# Reshaping a nanobody against a single-stranded DNA-binding protein

The starting design was a 121-residue nanobody whose three CDR loops lay across the strands and C-terminal tail of a single-stranded DNA-binding protein from unclassified Zetaproteobacteria. All structures and binding outcomes here were predicted by computer, not measured.

Target: MTAGLNQASLSGVLTEVRQRWTPDGSFALIAALSIARPELGAARASNQETQPIPLRAAGKVAEALSRLEGKGVAVRGILRRRYYSRDNTPHWGQVEIWVEECHPIQVQEEEHG

Starting nanobody: QVQLQESGGGLVQAGGSLRLSCTYSGQTGSIIGMGWFRQAPGKERETVATIDMVFGDTQYADAVKGRFTISRDNAKDTVYLEMNSLKPEDTAVYYCASVSLLRSGGRRWNWGQGTQVTVSS

Backbone model:
């Protein structure tokens, strides 16, 4: 029996950070991680070499990520979809990574050095 | 930028062993992955083994599983490929490569010059 491994590891640049403090002092973060797009065959005419991947975090991981907007970050976590109710009807939101650990990564400057 | 220097190639008898080394230098804090690739004459370059430089996960080509091991020594800024039970079909130029994270979120590949491995019968 496999416990259904649900794990994603990605490295990219943290963007679009929004953070929220709740009245009980808990901390929630949503963001995007800009990562490379895989090449699937011939070169892309669109020139989109990166893509934003939604992230969500809470607790200590959210606090760590809140200091890293604009920086390189490696994350490991699980895939998750938000579940919400609209007009008493349940809906599934977009896929996101619930971040369980993160590590800052230095970046190389693009083509001027 | 990241510079890579391979060493450890050579001539070895079938069934023998070699250890390749790849020393990395420069902007090494940006490295998110490293690996070994090989190219035999008349063939396309193929992945041999890779290592995630943040989380440590490794992956291997089917042809080398159980015989080759990729590892790292952070104190020496070096990644190794331990090659055991070598076969004549392992004969190739072996390249070390690294992947660095760019400010855009994109990736930059860096390649070593290659080191020849020749396995004789």

With each chain numbered sequentially, CDR1 met target Gln106 to Gln108 in the tail, and Ser11 on a strand. In CDR2, Val54 and Phe55 covered the strand surface around target Ala74 and His103, while Asp57 formed a salt bridge with target Arg76. CDR3 followed the tail, with Leu101 and Arg103 hydrogen-bonded backbone to backbone with target Gln108.

Each candidate was made from the parent sequence, the best design so far, and its replacements were kept only if it scored higher.

## Leu101Arg

Leu101Arg was predicted to weaken binding. Leucine had packed against target Gly12, Gly72, Ile105 and Val107. Arginine kept the latter pair and hydrogen-bonded to target Ser11, but left both glycines. The polar bonds probably did not repay placing a charge in a largely nonpolar site.

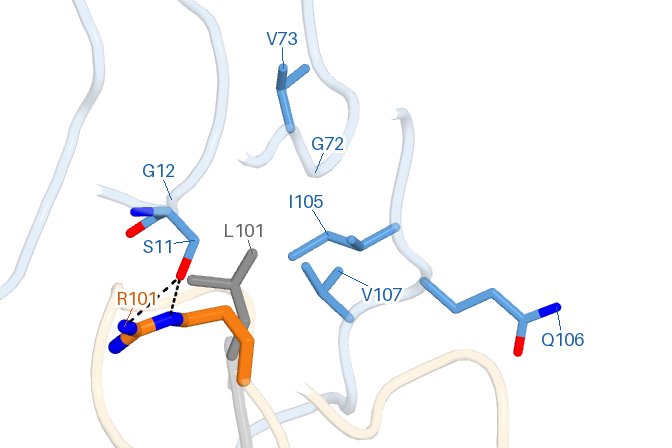
Leu101Arg, with the old side chain gray, the new one orange, and target residues including Ser11, Ile105 and Val107 blue. Dashes in these pictures mark polar contacts in a single prediction; some don't hold up in repeat predictions, and the text doesn't count them.

## Leu101Tyr

Leu101Tyr scored far below the parent sequence. No reliable pose emerged, so I could only infer that a rigid ring fitted poorly where leucine had nestled against the target's glycines.

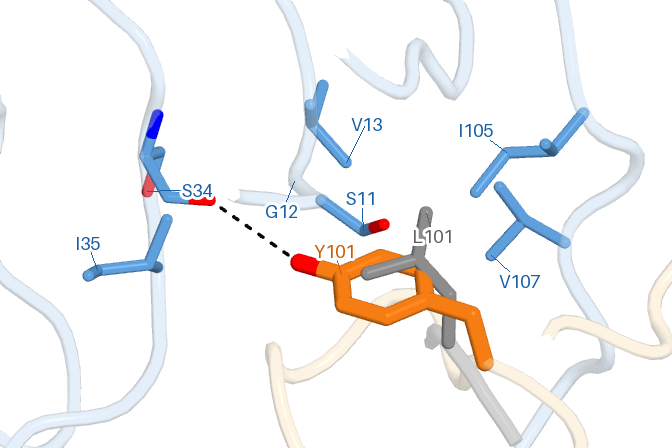
Leu101Tyr beside target Gly12, Ile105 and Val107.

## Phe55Tyr, Ser104Ala and Gly106Ser

Together, Phe55Tyr, Ser104Ala and Gly106Ser were expected to reduce affinity. Tyrosine hydrogen-bonded to the backbone of target Arg76 but lost packing against Ser9 and Val75. Alanine gave up serine's bonds to target Glu110, and binder position 106 remained peripheral. Hydrogen bonds to target Gln108 also disappeared elsewhere, and no single replacement could be blamed.

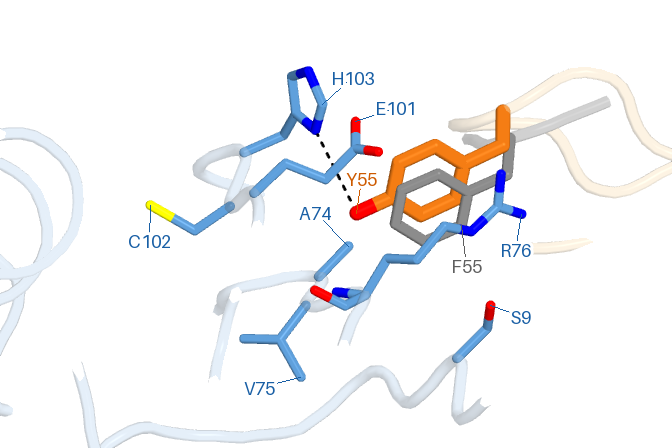
Phe55Tyr among target Ser9, Val75, Arg76 and His103.

## Ile32Leu

Ile32Leu was predicted to diminish binding. Leucine still touched target Ser11 and added Ile105, while binder Thr28 gained tail contacts. However, binder Ser30 lost its hold on target Val107 and Gln108, and binder Leu101 left target Gly72. Moving the side chain's branch may have shifted CDR1 unfavorably.

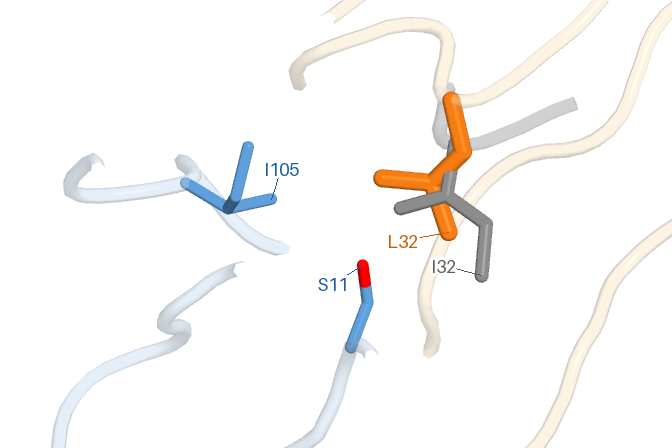
Ile32Leu beside target Ser11 and Ile105.

## Leu101Phe

For Leu101Phe, the prediction was much weaker binding. Like tyrosine, phenylalanine yielded no dependable complex. That pointed to the ring itself, rather than tyrosine's hydroxyl, as the likely misfit between target Gly12, Ile105 and Val107.

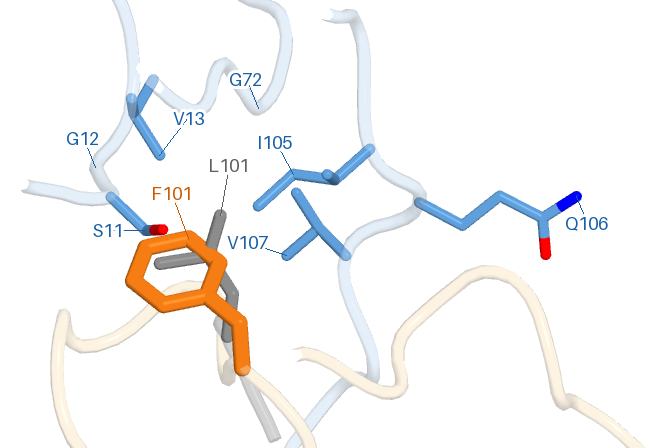
Leu101Phe near target Gly12, Gly72, Ile105 and Val107.

## Leu102Pro, Arg103Leu and Arg108Ile

The combination of Leu102Pro, Arg103Leu and Arg108Ile was predicted to be very harmful, and the nanobody could not be placed with confidence. The original residues had held the target's tail from Val107 to Glu110. Proline may have distorted the backbone pairing, or losing both arginines may have cost attraction to this acidic stretch.

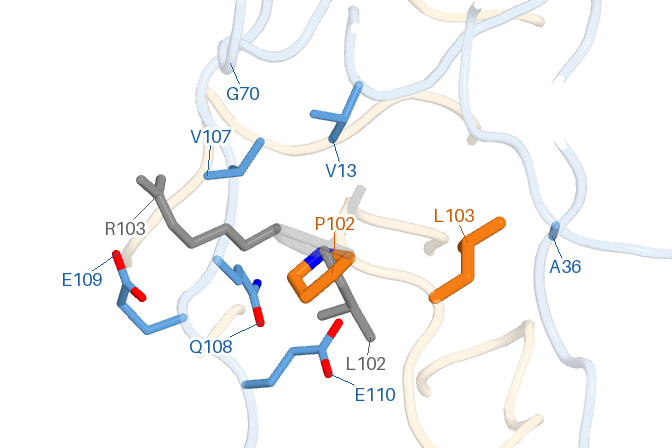
Leu102Pro and Arg103Leu, with the designs superimposed, along target Val107 to Glu110.

## Thr28Ile, Ser100Val and Gly105Lys

The combination of Thr28Ile, Ser100Val and Gly105Lys was predicted to boost binding and became the parent sequence. Valine kept serine's packing against target Gln108 without its hydrogen bond. Lysine traded glycine's backbone bond with target Ala36 for packing and a backbone bond with Glu110, whose charge it plausibly complemented. Binder position 28 made no steady contact either way.

Elsewhere, binder Gln27 and Arg103 gained hydrogen bonds to target Gln108 and the Gly70 backbone, respectively, although some other contacts lapsed. The credit belonged to the set as a whole.

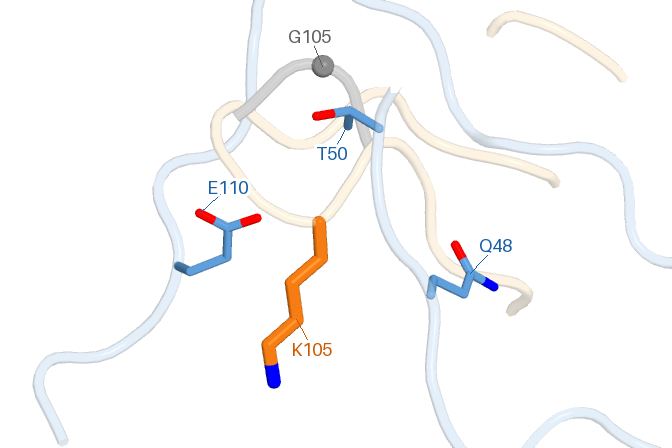
Gly105Lys, with the designs superimposed, near target Gln48, Thr50 and Glu110.

## Trp109Tyr

Trp109Tyr was predicted to be harmless but no better, and was not kept. Neither aromatic side chain engaged the target consistently from this CDR3 position.

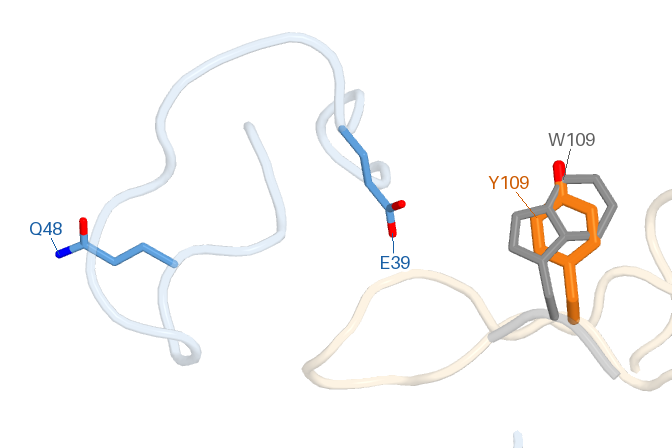
Trp109Tyr with target Glu39 and Gln48.

## Lys105Tyr

Lys105Tyr was expected to reduce affinity sharply. Lysine had lain against target Glu110, whereas tyrosine gave no trustworthy pose. Since glycine had also been tolerated here, the ring's bulk seemed a likelier cause than lost charge alone.

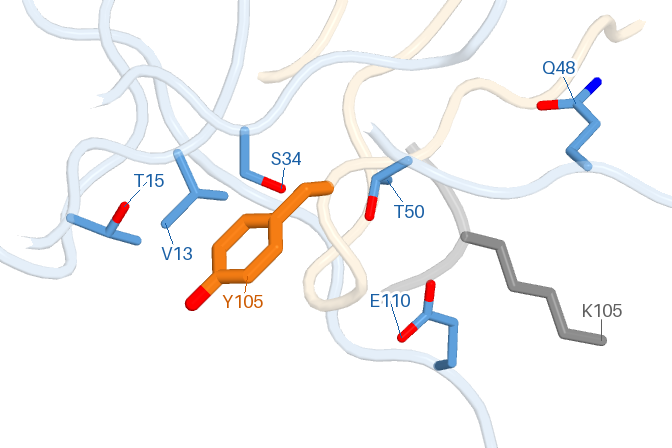
Lys105Tyr, with the designs superimposed, near target Ser34, Thr50 and Glu110.

## Ser30Asp

Ser30Asp scored about level with the parent sequence, which stayed in place. Serine had contacted target Gln106 and Gln108, while aspartate favored Ile105 and Gln106. Neighboring CDR1 residues both gained and lost tail contacts, apparently an even exchange.

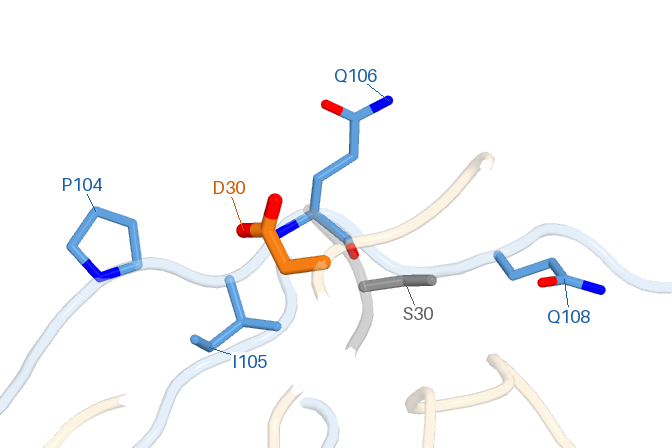
Ser30Asp beside target Ile105, Gln106 and Gln108.

## Val54Lys

Val54Lys was predicted to weaken binding greatly. Valine had rested on target Ala74 and His103; lysine kept Ala74 but exchanged His103 for Ile105. A long, charged side chain probably suited this patch less well than a compact nonpolar one.

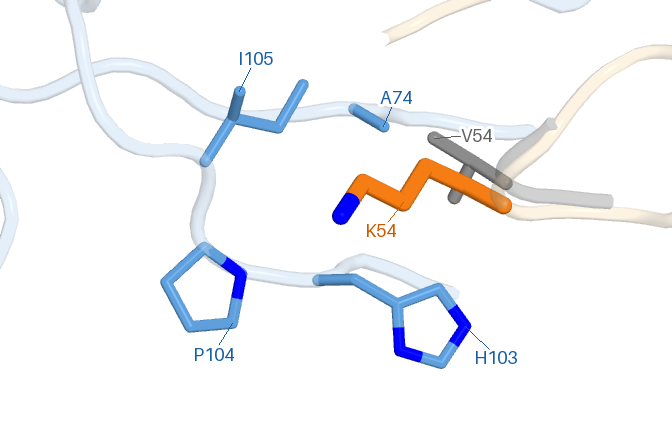
Val54Lys among target Ala74, His103 and Ile105.

## Gly33Thr

Gly33Thr was expected to enhance affinity and was carried forward. Neither residue had a lasting target contact, so the contacts did not explain the gain. Threonine restricts the backbone more than glycine and may have steadied CDR1.

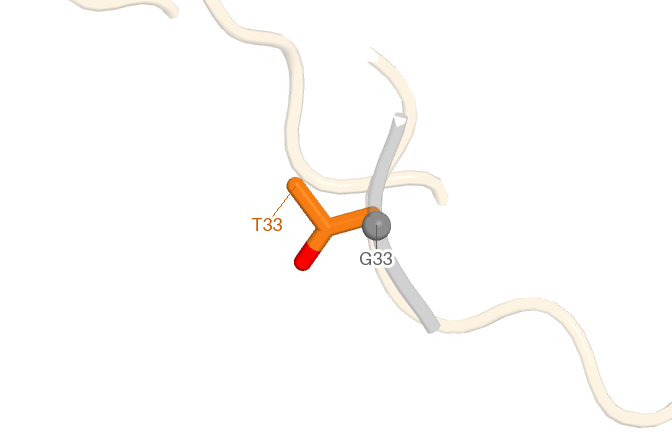
Gly33Thr, with no target residue close enough to draw.

## Ser30Gln, Phe55Asp and Gly106Val

The candidate carrying Ser30Gln, Phe55Asp and Gly106Val scored far below the parent sequence and had no convincing pose. Aspartate put a negative charge where the ring had covered target Ala74, Val75 and Glu101, a plausible mismatch. Disturbing serine's bond to target Gln108 or stiffening CDR3 could also have contributed.

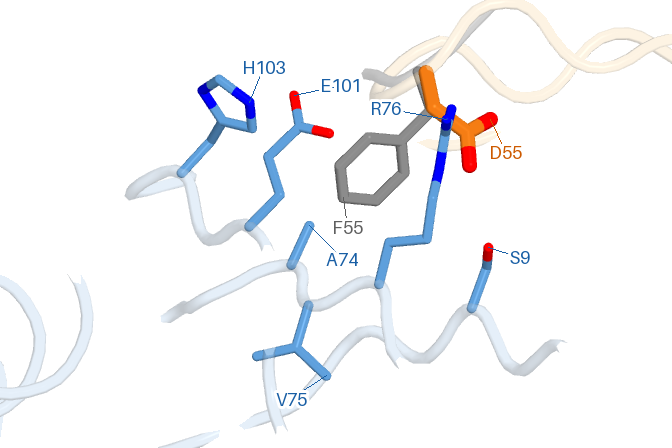
Phe55Asp, with the designs superimposed, near target Ala74, Arg76 and Glu101.

## Ser30Lys, Phe55Leu and Ser104Met

Ser30Lys, Phe55Leu and Ser104Met were jointly predicted to diminish binding severely. Lysine lay along the tail without serine's hydrogen bond to target Gln108, and leucine reached target Ser9 but lost Val75 and Glu101. Methionine added packing against target Glu110, apparently too little to compensate, though the individual effects could not be separated.

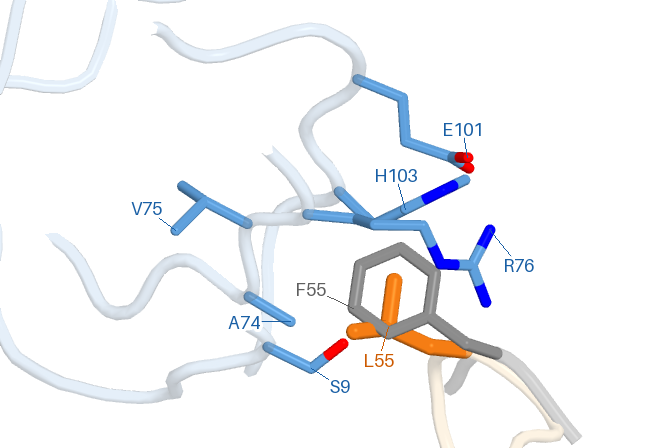
Phe55Leu among target Ser9, Val75, Arg76 and Glu101.

## Gly56Asn

Gly56Asn left predicted binding essentially unchanged and was not adopted. Although this position lay between binder Phe55 and Asp57, neither glycine nor asparagine held a contact with the target.

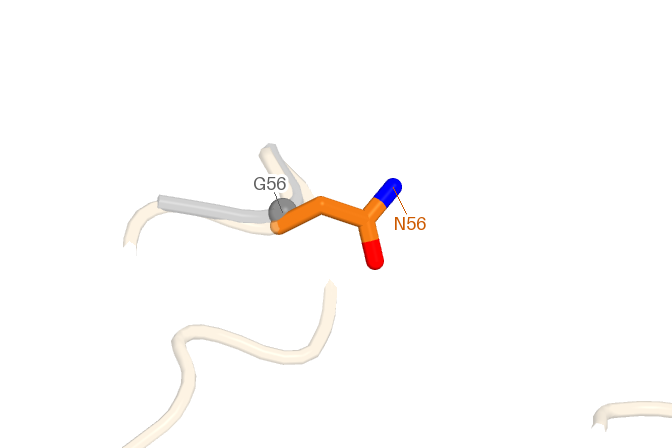
Gly56Asn, with no target residue near enough to show.

## Met53Arg

Met53Arg was predicted to strengthen binding and entered the parent sequence. Methionine had made no steady contact and arginine only grazed target Ile105, so the contacts explained little. Longer-range attraction to the target's acidic residues was one possibility.

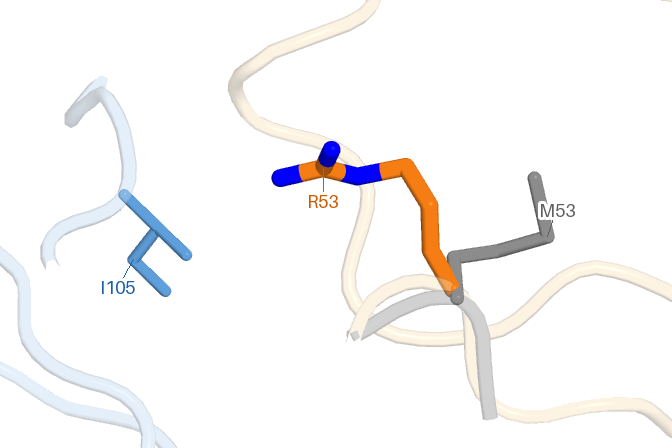
Met53Arg beside target Ile105.

## Gln27Leu, Phe55Tyr and Leu101Ser

With Gln27Leu, Phe55Tyr and Leu101Ser, affinity was expected to fall steeply, and the complex could not be modelled reliably. Each CDR had a contact residue altered. Small, polar serine could hardly have reproduced leucine's packing against target Gly12, Ile105 and Val107, but its share of the loss was not isolated.

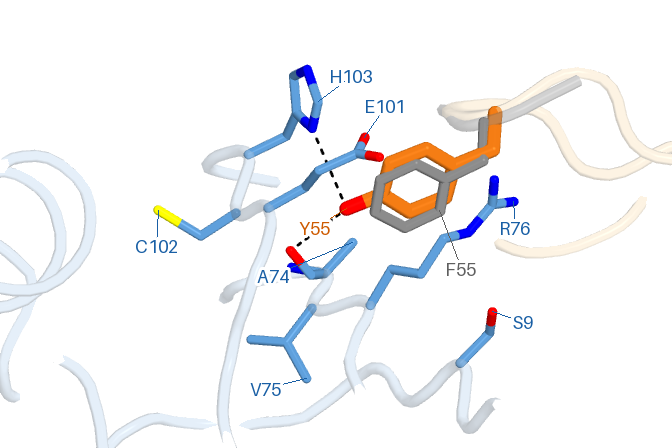
Phe55Tyr near target Ala74, Arg76 and His103.

## Phe55Glu

Phe55Glu was predicted to be very harmful. Glutamate formed a salt bridge with target Arg76 but gave up the ring's packing against target Ala74, Val75, Glu101 and His103. This single replacement suggested that covering the strand surface mattered more than an added charge pair.

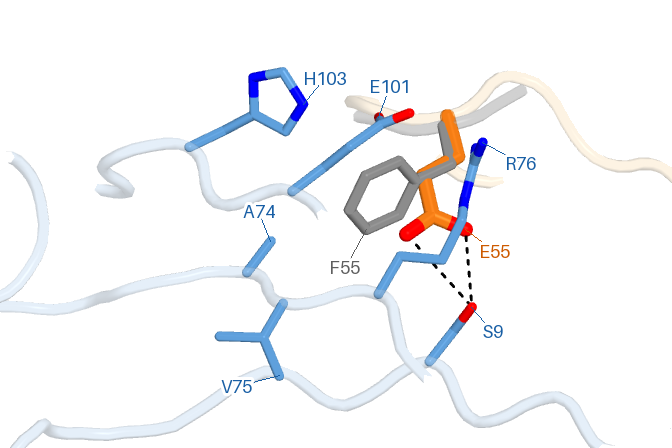
Phe55Glu among target Ala74, Arg76, Glu101 and His103.

## Leu102Trp, Ser104Asn and Arg107Lys

Leu102Trp, Ser104Asn and Arg107Lys together scored about the same as the parent sequence and were not retained. Tryptophan extended leucine's tail packing to target Glu109, while asparagine lost the backbone bond to target Glu110 and lysine only brushed target Ala36. The gains and losses may have cancelled.

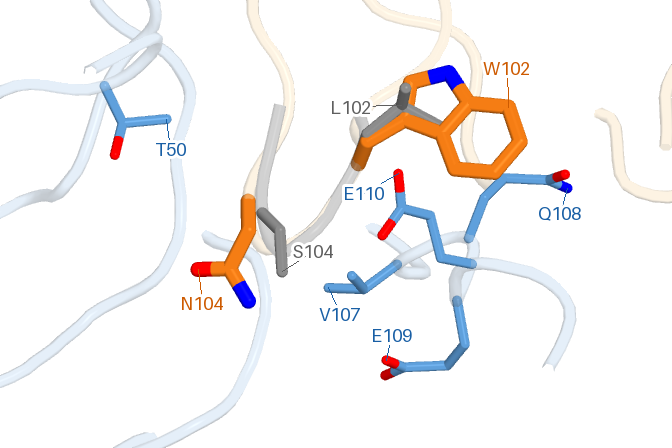
Leu102Trp and Ser104Asn near target Thr50 and Gln108 to Glu110.

## The final design and what the target favored

The best design carried Thr28Ile, Gly33Thr, Met53Arg, Ser100Val and Gly105Lys. It scored far above the starting nanobody, with a confidently predicted interface.

Final nanobody: QVQLQESGGGLVQAGGSLRLSCTYSGQIGSIITMGWFRQAPGKERETVATIDRVFGDTQYADAVKGRFTISRDNAKDTVYLEMNSLKPEDTAVYYCASVVLLRSKGRRWNWGQGTQVTVSS

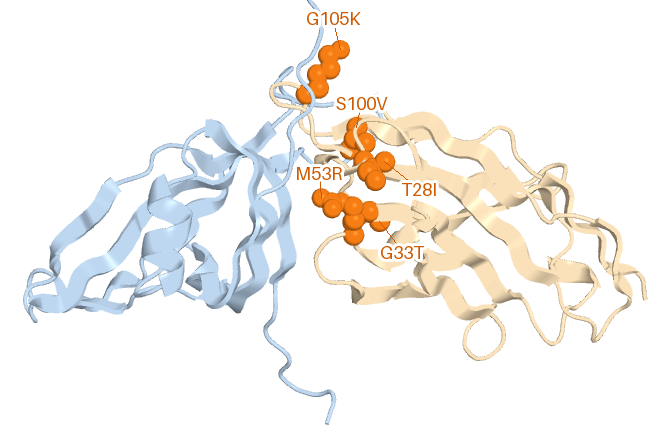
The final complex, with the target pale blue, the binder pale orange, and side chains that differ from the start as orange spheres.

The predictions favored two nonpolar anchors on the binder. One was Phe55 with compact Val54, covering the strands around target Ala74 and His103, flanked by the salt bridge from binder Asp57 to target Arg76. The other was Leu101, a medium-sized aliphatic side chain against target Gly12, Ile105 and Val107.

Along the target's tail, they favored backbone pairing from binder Gly29, Leu101 and Arg103, with basic CDR3 residues near target Glu109 and Glu110. In the binder's other loops, isoleucine was preferred to leucine at 32, and Thr33 and Arg53 were each predicted to be helpful despite little or no direct contact. Binder positions 30, 56 and 109 tolerated the single replacements tried.

The predictions argued against charged residues at binder positions 54, 55 and 101, aromatic rings at 101 and 105, and trading broad nonpolar packing for an extra hydrogen bond or salt bridge.